The target is an SCO family protein from an unclassified Paracoccus.

Target sequence: MIFRANALLLVLAAILPGPARAHEGHAHPPVPAQAVFPAERLSPPDLPVTDRFGTTKGFVSRYAEAPMLVVSFTYASCGTVCPLSNAVLAEVQDELTAAGARIVSLSIDPARDTPALMSVSAEQFGAGPSWEWVAGSVPDTRLLMTAFGVPVGPPEAHVPTILVGSLSSGEFTRVVGIPDPASLLAIAGAPAR

Starting minibinder: MTEEERKFYEEVAKLLFELFNILLKDYLESRKKGNVSSEIRKRWIKMMFEVQEEYFRVKRLLR

Structure prediction before any mutation:
């Protein structure tokens, strides 16, 4: 298991000498997979969302009393970028929960993300009770994405986006891309364990 | 870029995608079993980040 992955990694390192070795002429820092933005005031509408158990409730009604809300925009059939984002959430969900967070994976592809498919994904990543997976109707999803400033478009063009904040303050920090576990904990003010 | 170079990078991208899925599968099995420490799982996630970044770097060369 771990042995096989390490062996393949060594082979790949040996075969990728760099056209990526810079000839740009100035220092080029490693670009992180994530971009963190200053806090924004957001006011999402209380539109209906249905969880993986089939329960429908307004988005604000579900989460208004959470001291912290972590919103991840994702979809179940996403190839590499969403699984990595979900793995990060799975890795830090206990620290986030201990800091008072509710975690919500909000589907951007509600036509395909049935309650059953969301349950498969939630179980695959070991989602605890404080990590919910929800989908709205197609039009309601577009309104929720717009309210969170997440571009509406084909799911295949989606860049994972996480917002950390609260509905009571309306203040959210935006992360575009996939944060590493330590960065996500730092953004949430949650101590590493 | 030559046709031979393009085919080489296409094969490299396939291998990186396969490696990512192997790492992900093994990571998820380890989480389910609870058989490795959080420290090891975080290193595993770091490997997944590195493989994914290289995959997209190679995909950009193919554009």
């Amino acid at each position: 298991m771990i042995f096989r992955a390490n062996a393949l990694l060594l082979v790949l390192a040996a075969i990728l000498p760099g056209p990526a070795r810079a000839h740009e002429g100035h220092a080029h820092p490693p670009v992180p997979a994530q971009a963190v933005f200053p806090a924004e005031r957001l006011s999402p509408p209380d539109l209906p969302v249905t969880d993986r158990f089939g329960t429908t409730k307004g988005f604000v009604s579900r989460y208004a009393e959470a001291p912290m809300l972590v919103v991840s925009f994702t979809y179940a059939s996403c190839g590499t970028v969403c699984p990595l984002s979900n793995a990060v959430l799975a890795e830090v969900q206990d620290e986030l929960t201990a800091a008072g967070a509710r975690i919500v994976s909000l589907s951007i592809d509600p036509a395909r993300d049935t309650p059953a498919l969301m349950s498969v994904s939630a179980e695959q990543f070991g989602a605890g009770p404080s990590w919910e997976w929800v989908a709205g109707s197609v039009p309601d999803t577009r309104l929720l994405m717009t309210a969170f400033g997440v571009p509406v478009g084909p799911p295949e063009a989606h860049v994972p986006t996480i917002l950390v904040g609260s509905l009571s303050s309306g203040e959210f920090t935006r992360v575009v891309g996939i944060p590493d576990p330590a960065s996500l904990l730092a953004i949430a003010g949650a101590p590493a364990r | 870029m030559t046709e031979e170079e393009r085919k080489f990078y296409e094969e490299v991208a396939k291998l990186l995608f396969e490696l990512f899925n192997i790492l992900l599968k093994d990571y998820l099995e380890s989480r389910k079993k609870g058989n490795v420490s959080s420290e090891i799982r975080k290193r595993w996630i770091k490997m997944m980040f590195e493989v994914q970044e290289e995959y997209f770097r190679v995909k950009r060369l193919l554009r």

Every structure here is computed, and every statement about binding is inferred from those structures, with nothing measured.

Round 1. With the starting binder as the template, what does L24I/R57P do?

Prediction: The pair is disfavored by the calculation and dropped. In the binder's first helix, Ile24 meets the target's Pro83 just as leucine did, and position 57 in the second has no lasting contact either way. The binder shifts, perhaps because proline disturbs its helix, though the two mutations cannot be separated.

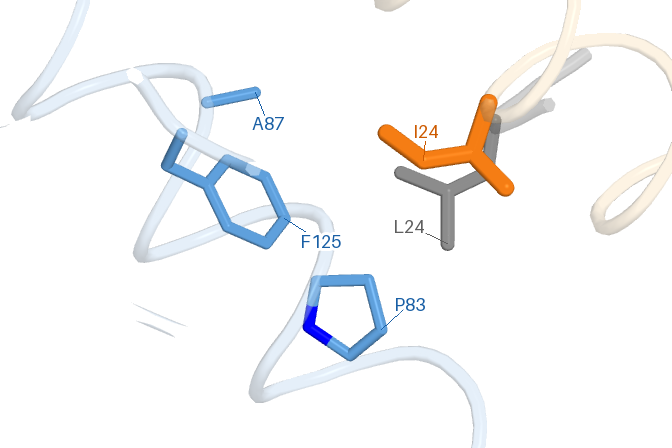
L24I is shown near the target's Pro83, Ala87 and Phe125, with the old side chain gray, the new one orange and target residues blue. Here and below, any dashes link polar atoms that lie close in one sampled model; a bond that most other predictions lack is treated as absent in the text.

Round 2. How does L15I/Q52K compare with the template?

Prediction: Predicted affinity is lower. Position 15 stays clear of the target. Lys52 keeps glutamine's contacts with the target's Val81 and Leu84 and adds Ile178, while the binder's Lys42 leaves target Glu91. A charge may be poorly suited to those nonpolar neighbors.

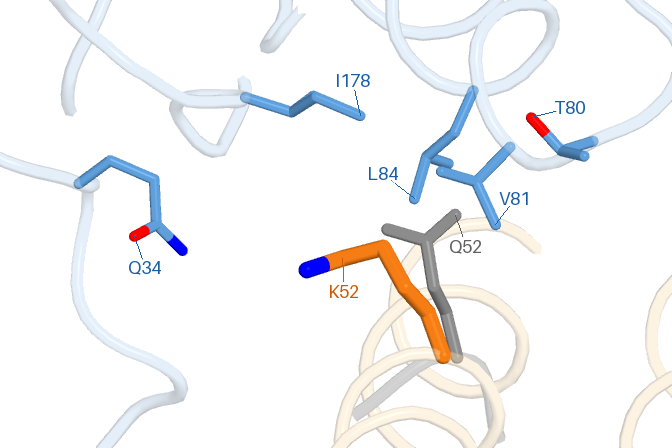
Q52K is shown with the target's Val81, Leu84 and Ile178.

Round 3. What follows from Y27F/S38R/R60D?

Prediction: Predicted affinity increases, and this becomes the template. Ser38, in the second helix, only grazed the target's Glu91; arginine lies against it, hydrogen-bonds to its backbone and forms salt bridges with both Glu91 and Glu95. Phe27 keeps contact with target Ala87 but gives up tyrosine's hydrogen bonds, and Asp60 just brushes target Pro30. Pairing a long cationic side chain with an acidic patch plausibly explains the gain, though S38R is not tested alone.

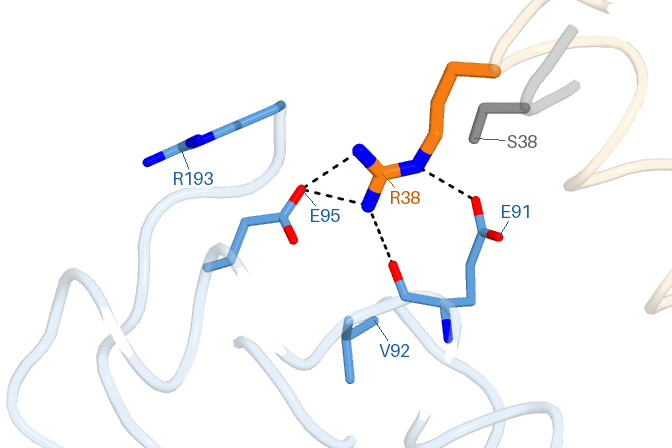
S38R is shown with the target's Glu91, Val92 and Glu95.

Round 4. What is expected of F49I/R57K on this template?

Prediction: These mutations are predicted to destabilize the complex. The binder's Phe49 spans the target's Leu84, Val88, Ile178 and Asp180, whereas isoleucine reaches only Leu84, and the binder's Ile45, Met48 and Gln52 also lose contacts. Lys57 avoids arginine's close approach to the like-charged target Arg21, but the lost packing seems to matter more.

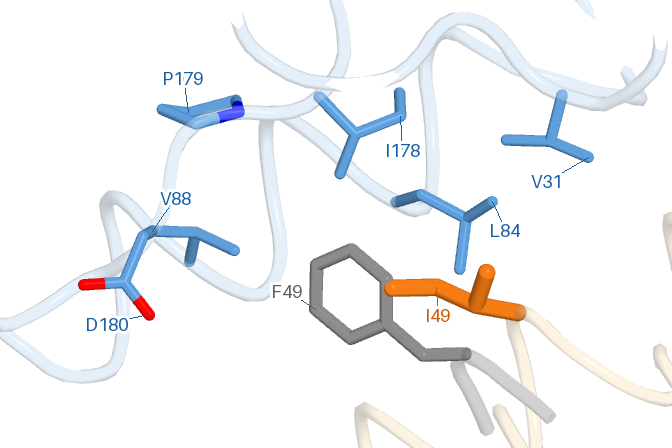
F49I is shown with the target's Leu84, Val88, Ile178 and Asp180.

Round 5. How does F20Q/F49M/Q52V fare?

Prediction: The calculation disfavors it, and the template stays. Phe20 rested against the target's Pro83 and Leu84, while glutamine only skims Thr80 and Leu84. Met49 gains target Pro32 but loses Val88 and Asp180, and Val52 cannot make glutamine's hydrogen bond to the backbone of target Thr80. Any of these losses could contribute.

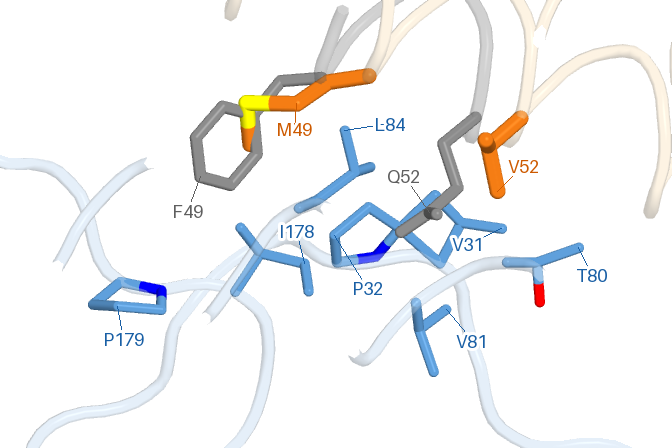
F49M and Q52V are shown with the target's Pro32, Thr80, Leu84 and Ile178.

Round 6. What happens with Q52N/R63L?

Prediction: Predicted affinity is about the same, so the template is retained. Asn52 loses the target's Val81 but still meets Leu84, and it hydrogen-bonds to Thr80 itself in place of that residue's backbone. At the binder's tip, Leu63 gives up only a glancing contact with target His26. A neutral amide of either length appears acceptable at position 52.

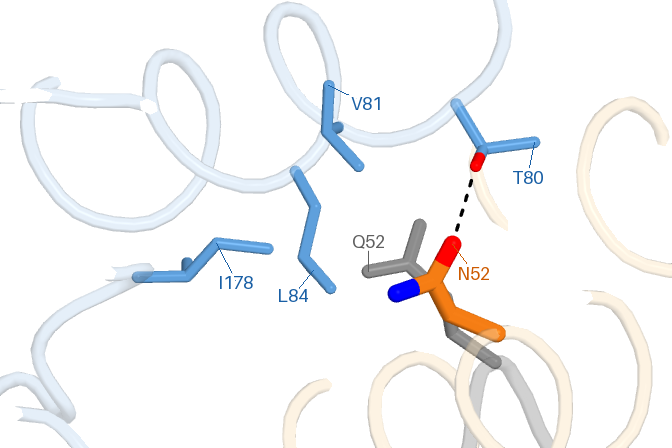
Q52N is shown with the target's Thr80, Val81 and Leu84.

Round 7. What is the effect of F20W/K32Y?

Prediction: Predicted affinity decreases sharply. Trp20 keeps phenylalanine's contacts with the target's Pro83 and Leu84 and adds Thr80, while Tyr32 loses lysine's faint contact with target Glu123 and Gln124. The bulkier ring might force the accompanying shift of the binder, but the contacts do not explain so large a loss.

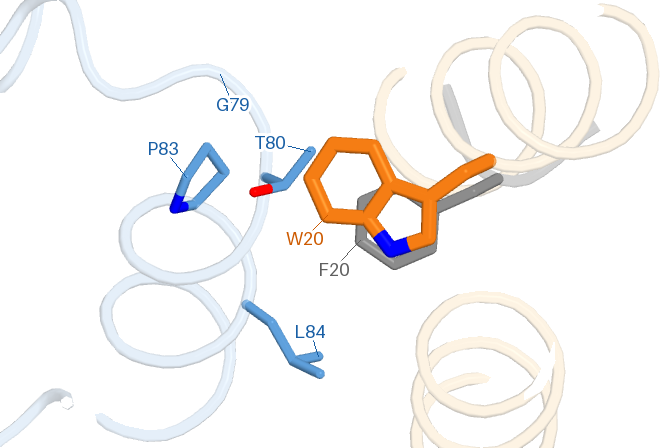
F20W is shown with the target's Thr80, Pro83 and Leu84.

Round 8. Where does F17M/F27L/F56N stand against the template?

Prediction: Its predicted affinity is lower. Met17 settles against the target's Thr80, where phenylalanine had only brushed Gly79. However, Leu27 scarcely reaches target Ala87, and Asn56 abandons the contacts Phe56 made with target Val31 and Val81. Smaller side chains probably leave these nonpolar surfaces less well covered.

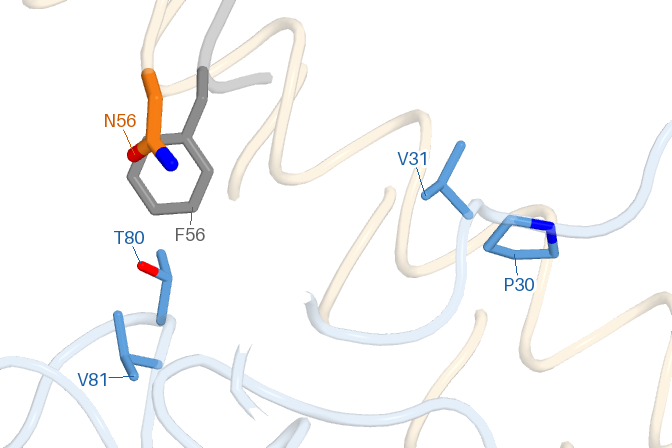
F56N is shown with the target's Pro30, Val31 and Val81.

Round 9. What does the calculation make of F17H/E53P/E54W?

Prediction: The combination is disfavored. Trp54 finds new contacts with the target's Ala13, Gly18 and Pro19, and His17 remains peripheral. Pro53 holds target Val31 more loosely than glutamate did, and the binder's Gln52 loses target Leu84. Proline lacks the backbone hydrogen that a helix needs, which may outweigh the added surface.

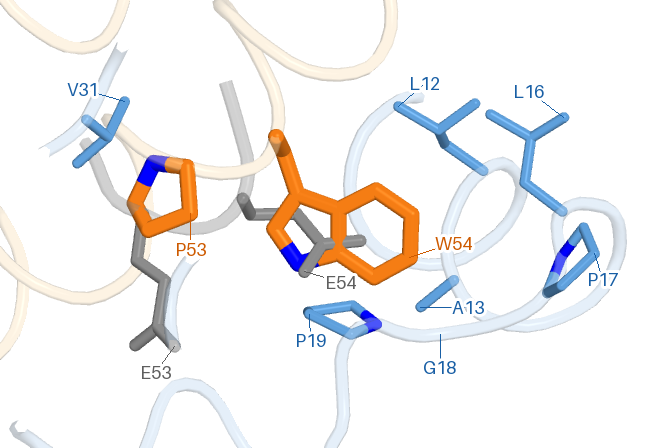
E54W and E53P are shown with the target's Ala13, Gly18, Pro19 and Val31.

Round 10. What comes of K32N/R38N/I45R?

Prediction: It is strongly disfavored by the calculation, which finds no reliable binding arrangement. New contacts therefore cannot be read. In the template, Lys32 is marginal, Arg38 pairs with the target's Glu91 and Glu95, and Ile45 fits against target Glu91 and Pro181. Removing those salt bridges while putting a charge at a packing site could account for the result.

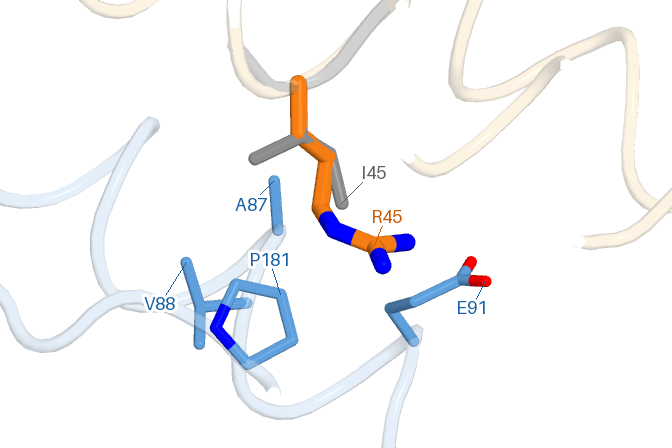
I45R is overlaid on the template's pose beside the target's Val88, Glu91 and Pro181.

Round 11. How does F8H/R41K affect the complex?

Prediction: It is predicted to destabilize it. Position 8 has no stable contact before or after, and Lys41 preserves arginine's packing and salt bridge with the target's Glu91. The binder shifts and its Arg38 no longer lies against Glu91, but the cause is unclear.

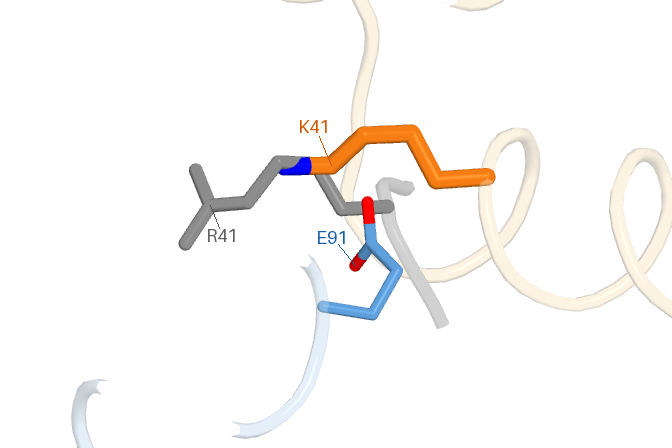
R41K is shown with the target's Glu91.

Round 12. What results from R31H/M48S/E54F?

Prediction: Predicted affinity is much lower, and the binder cannot be placed with confidence. In the template, Arg31 hydrogen-bonds to the backbone of the target's Ala90 and pairs with Glu91, Met48 covers target Leu84, and Glu54 has no regular partner. Histidine is shorter and mostly uncharged, and serine is small and polar, so both interactions are probably weakened.

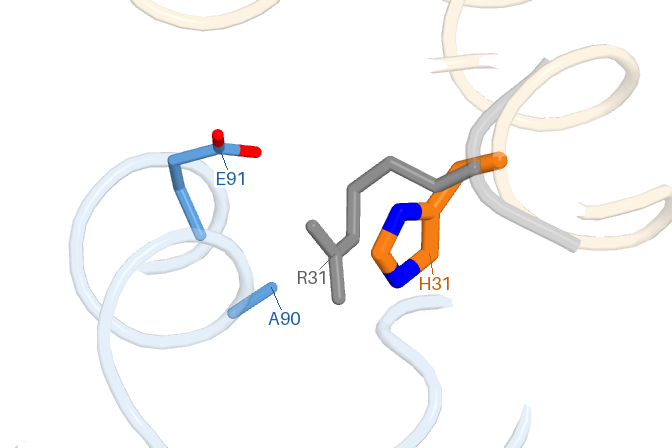
R31H is overlaid on the template's pose beside the target's Ala90 and Glu91.

Round 13. What about V12N/F17S?

Prediction: Predicted affinity is essentially unchanged, and the template stands. Asn12 grazes the target's Ala13, Ala14 and Arg21, where valine had no steady partner, and Ser17 trades a light touch on target Gly79 for one on Thr80. The binder's Leu16 and Leu19 pick up contacts near the target's N-terminus with no net benefit. Both mutated positions seem peripheral.

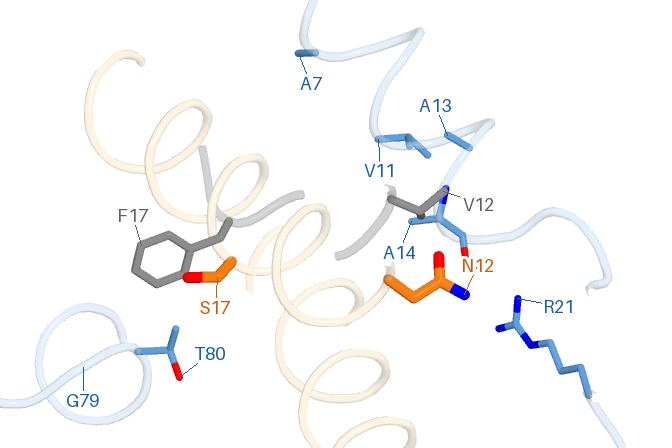
V12N and F17S are shown with the target's Ala13, Ala14, Arg21, Gly79 and Thr80.

Round 14. How does the complex respond to F8Q/K14Q/L28I?

Prediction: Predicted affinity decreases. Positions 8 and 14 remain out of contact, and Ile28 meets the target's Gln124 and Phe125 as leucine did. The binder's Arg38 loses its packing against target Glu91, but the mutated residues' own contacts offer no explanation.

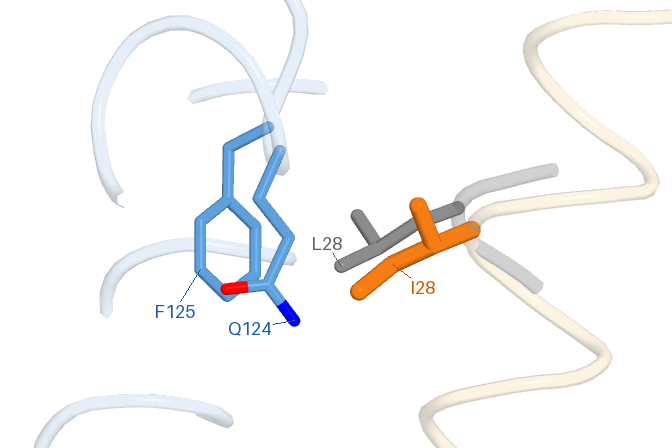
L28I is shown with the target's Gln124 and Phe125.

Round 15. What does F8Y/M48Q bring?

Prediction: The pair is predicted to destabilize the complex greatly. Tyr8 makes no lasting contact, and Gln48 takes methionine's place against the target's Leu84. The binder moves, gaining contacts with target Val11 and Ile15 while its Arg38 loosens from target Glu91. A polar amide may be a poor partner for leucine, consistent with the serine of round 12, although neither is tested alone.

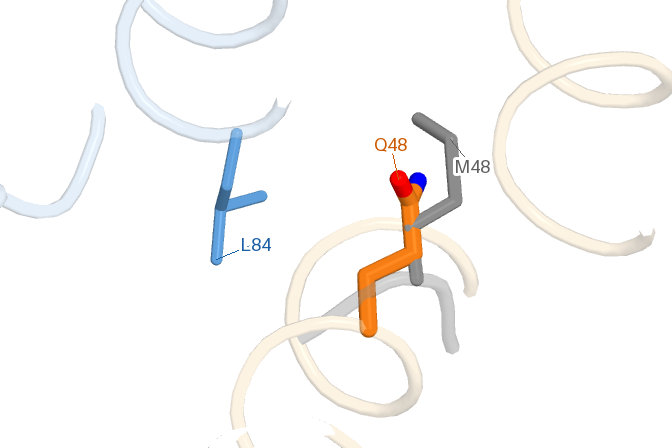
M48Q is shown with the target's Leu84.

Round 16. How does I45V/F49H/E53N compare?

Prediction: The calculation heavily disfavors it. Val45 loses isoleucine's contacts with the target's Glu91 and Pro181 and only skims Leu84 and Val88. His49 hydrogen-bonds to the backbone of target Val31 and gains Pro32, but gives up Val88 and Asp180, while Asn53 loosens from Val31. One new hydrogen bond apparently cannot repay the lost packing along the second helix.

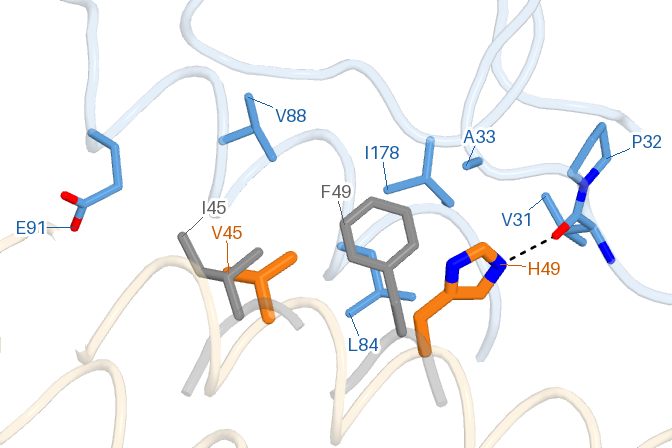
F49H and I45V are shown with the target's Val31, Leu84, Val88 and Glu91.

Round 17. What is the effect of N21H/K42L?

Prediction: This pair is predicted to stabilize the complex and is carried forward. Neither Asn21 nor Lys42 had a steady partner in the template. His21 now hydrogen-bonds to the backbone of the target's Gly79, and Leu42 rests against target Pro181. The binder's Phe20 and Gln52 gain contacts with target Thr80, although Arg38 loses its hydrogen bond to the backbone of target Glu91. A polar anchor on one helix and a nonpolar one on the other could each contribute.

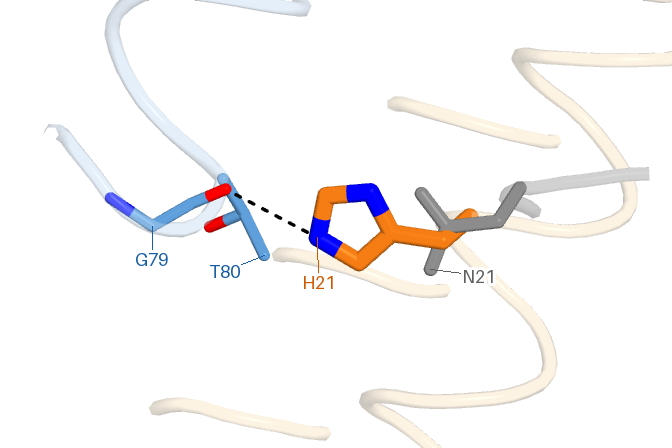
N21H is shown with the target's Gly79 and Thr80.

The best design overall carries N21H/Y27F/S38R/K42L/R60D, from rounds 3 and 17. It has a confidently modelled interface and higher predicted affinity than the starting binder.

Final sequence: MTEEERKFYEEVAKLLFELFHILLKDFLESRKKGNVSREIRLRWIKMMFEVQEEYFRVKDLLR

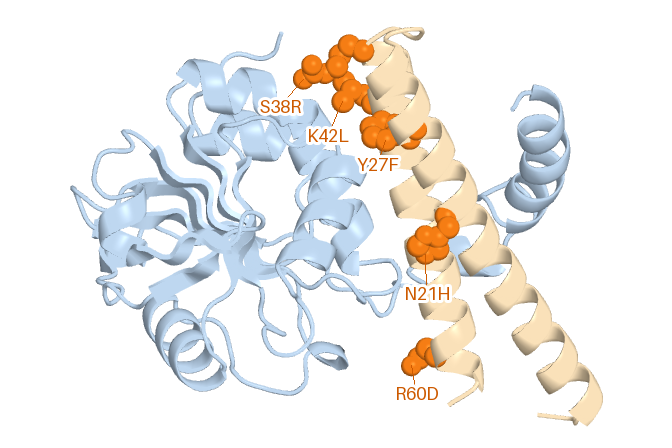
The final complex is shown with the target pale blue, the binder pale orange and the side chains that differ from the start as orange spheres.

What does this target want from a binder? Since mutations always came in groups, advice on single positions is inference. The predictions favor nonpolar cover around the target's Leu84, supplied by the binder's Phe20, Met48 and Phe49, with Phe49 also reaching target Val88 and Ile178. Around that center, they favor binder Leu42 and Ile45 against target Pro181, Phe27 against Ala87, Leu28 against Gln124 and Phe125, and Phe56 against Val31 and Val81.

On the polar side, the predictions favor arginines at binder positions 31, 38 and 41 facing the target's Glu91, with Arg38 extending to Glu95. The target's Gly79 and Thr80 suit hydrogen-bonding partners, here histidine at binder position 21 and a neutral amide at 52.

The predictions weigh against smaller or more polar side chains at binder positions 45, 48, 49 and 56, glutamine or tryptophan at 20, lysine at 52, and proline within the second helix. Every variant replacing the binder's Phe8 is also disfavored, although it makes no steady target contact. Extra contacts with the target's N-terminal stretch bring no evident predicted gain.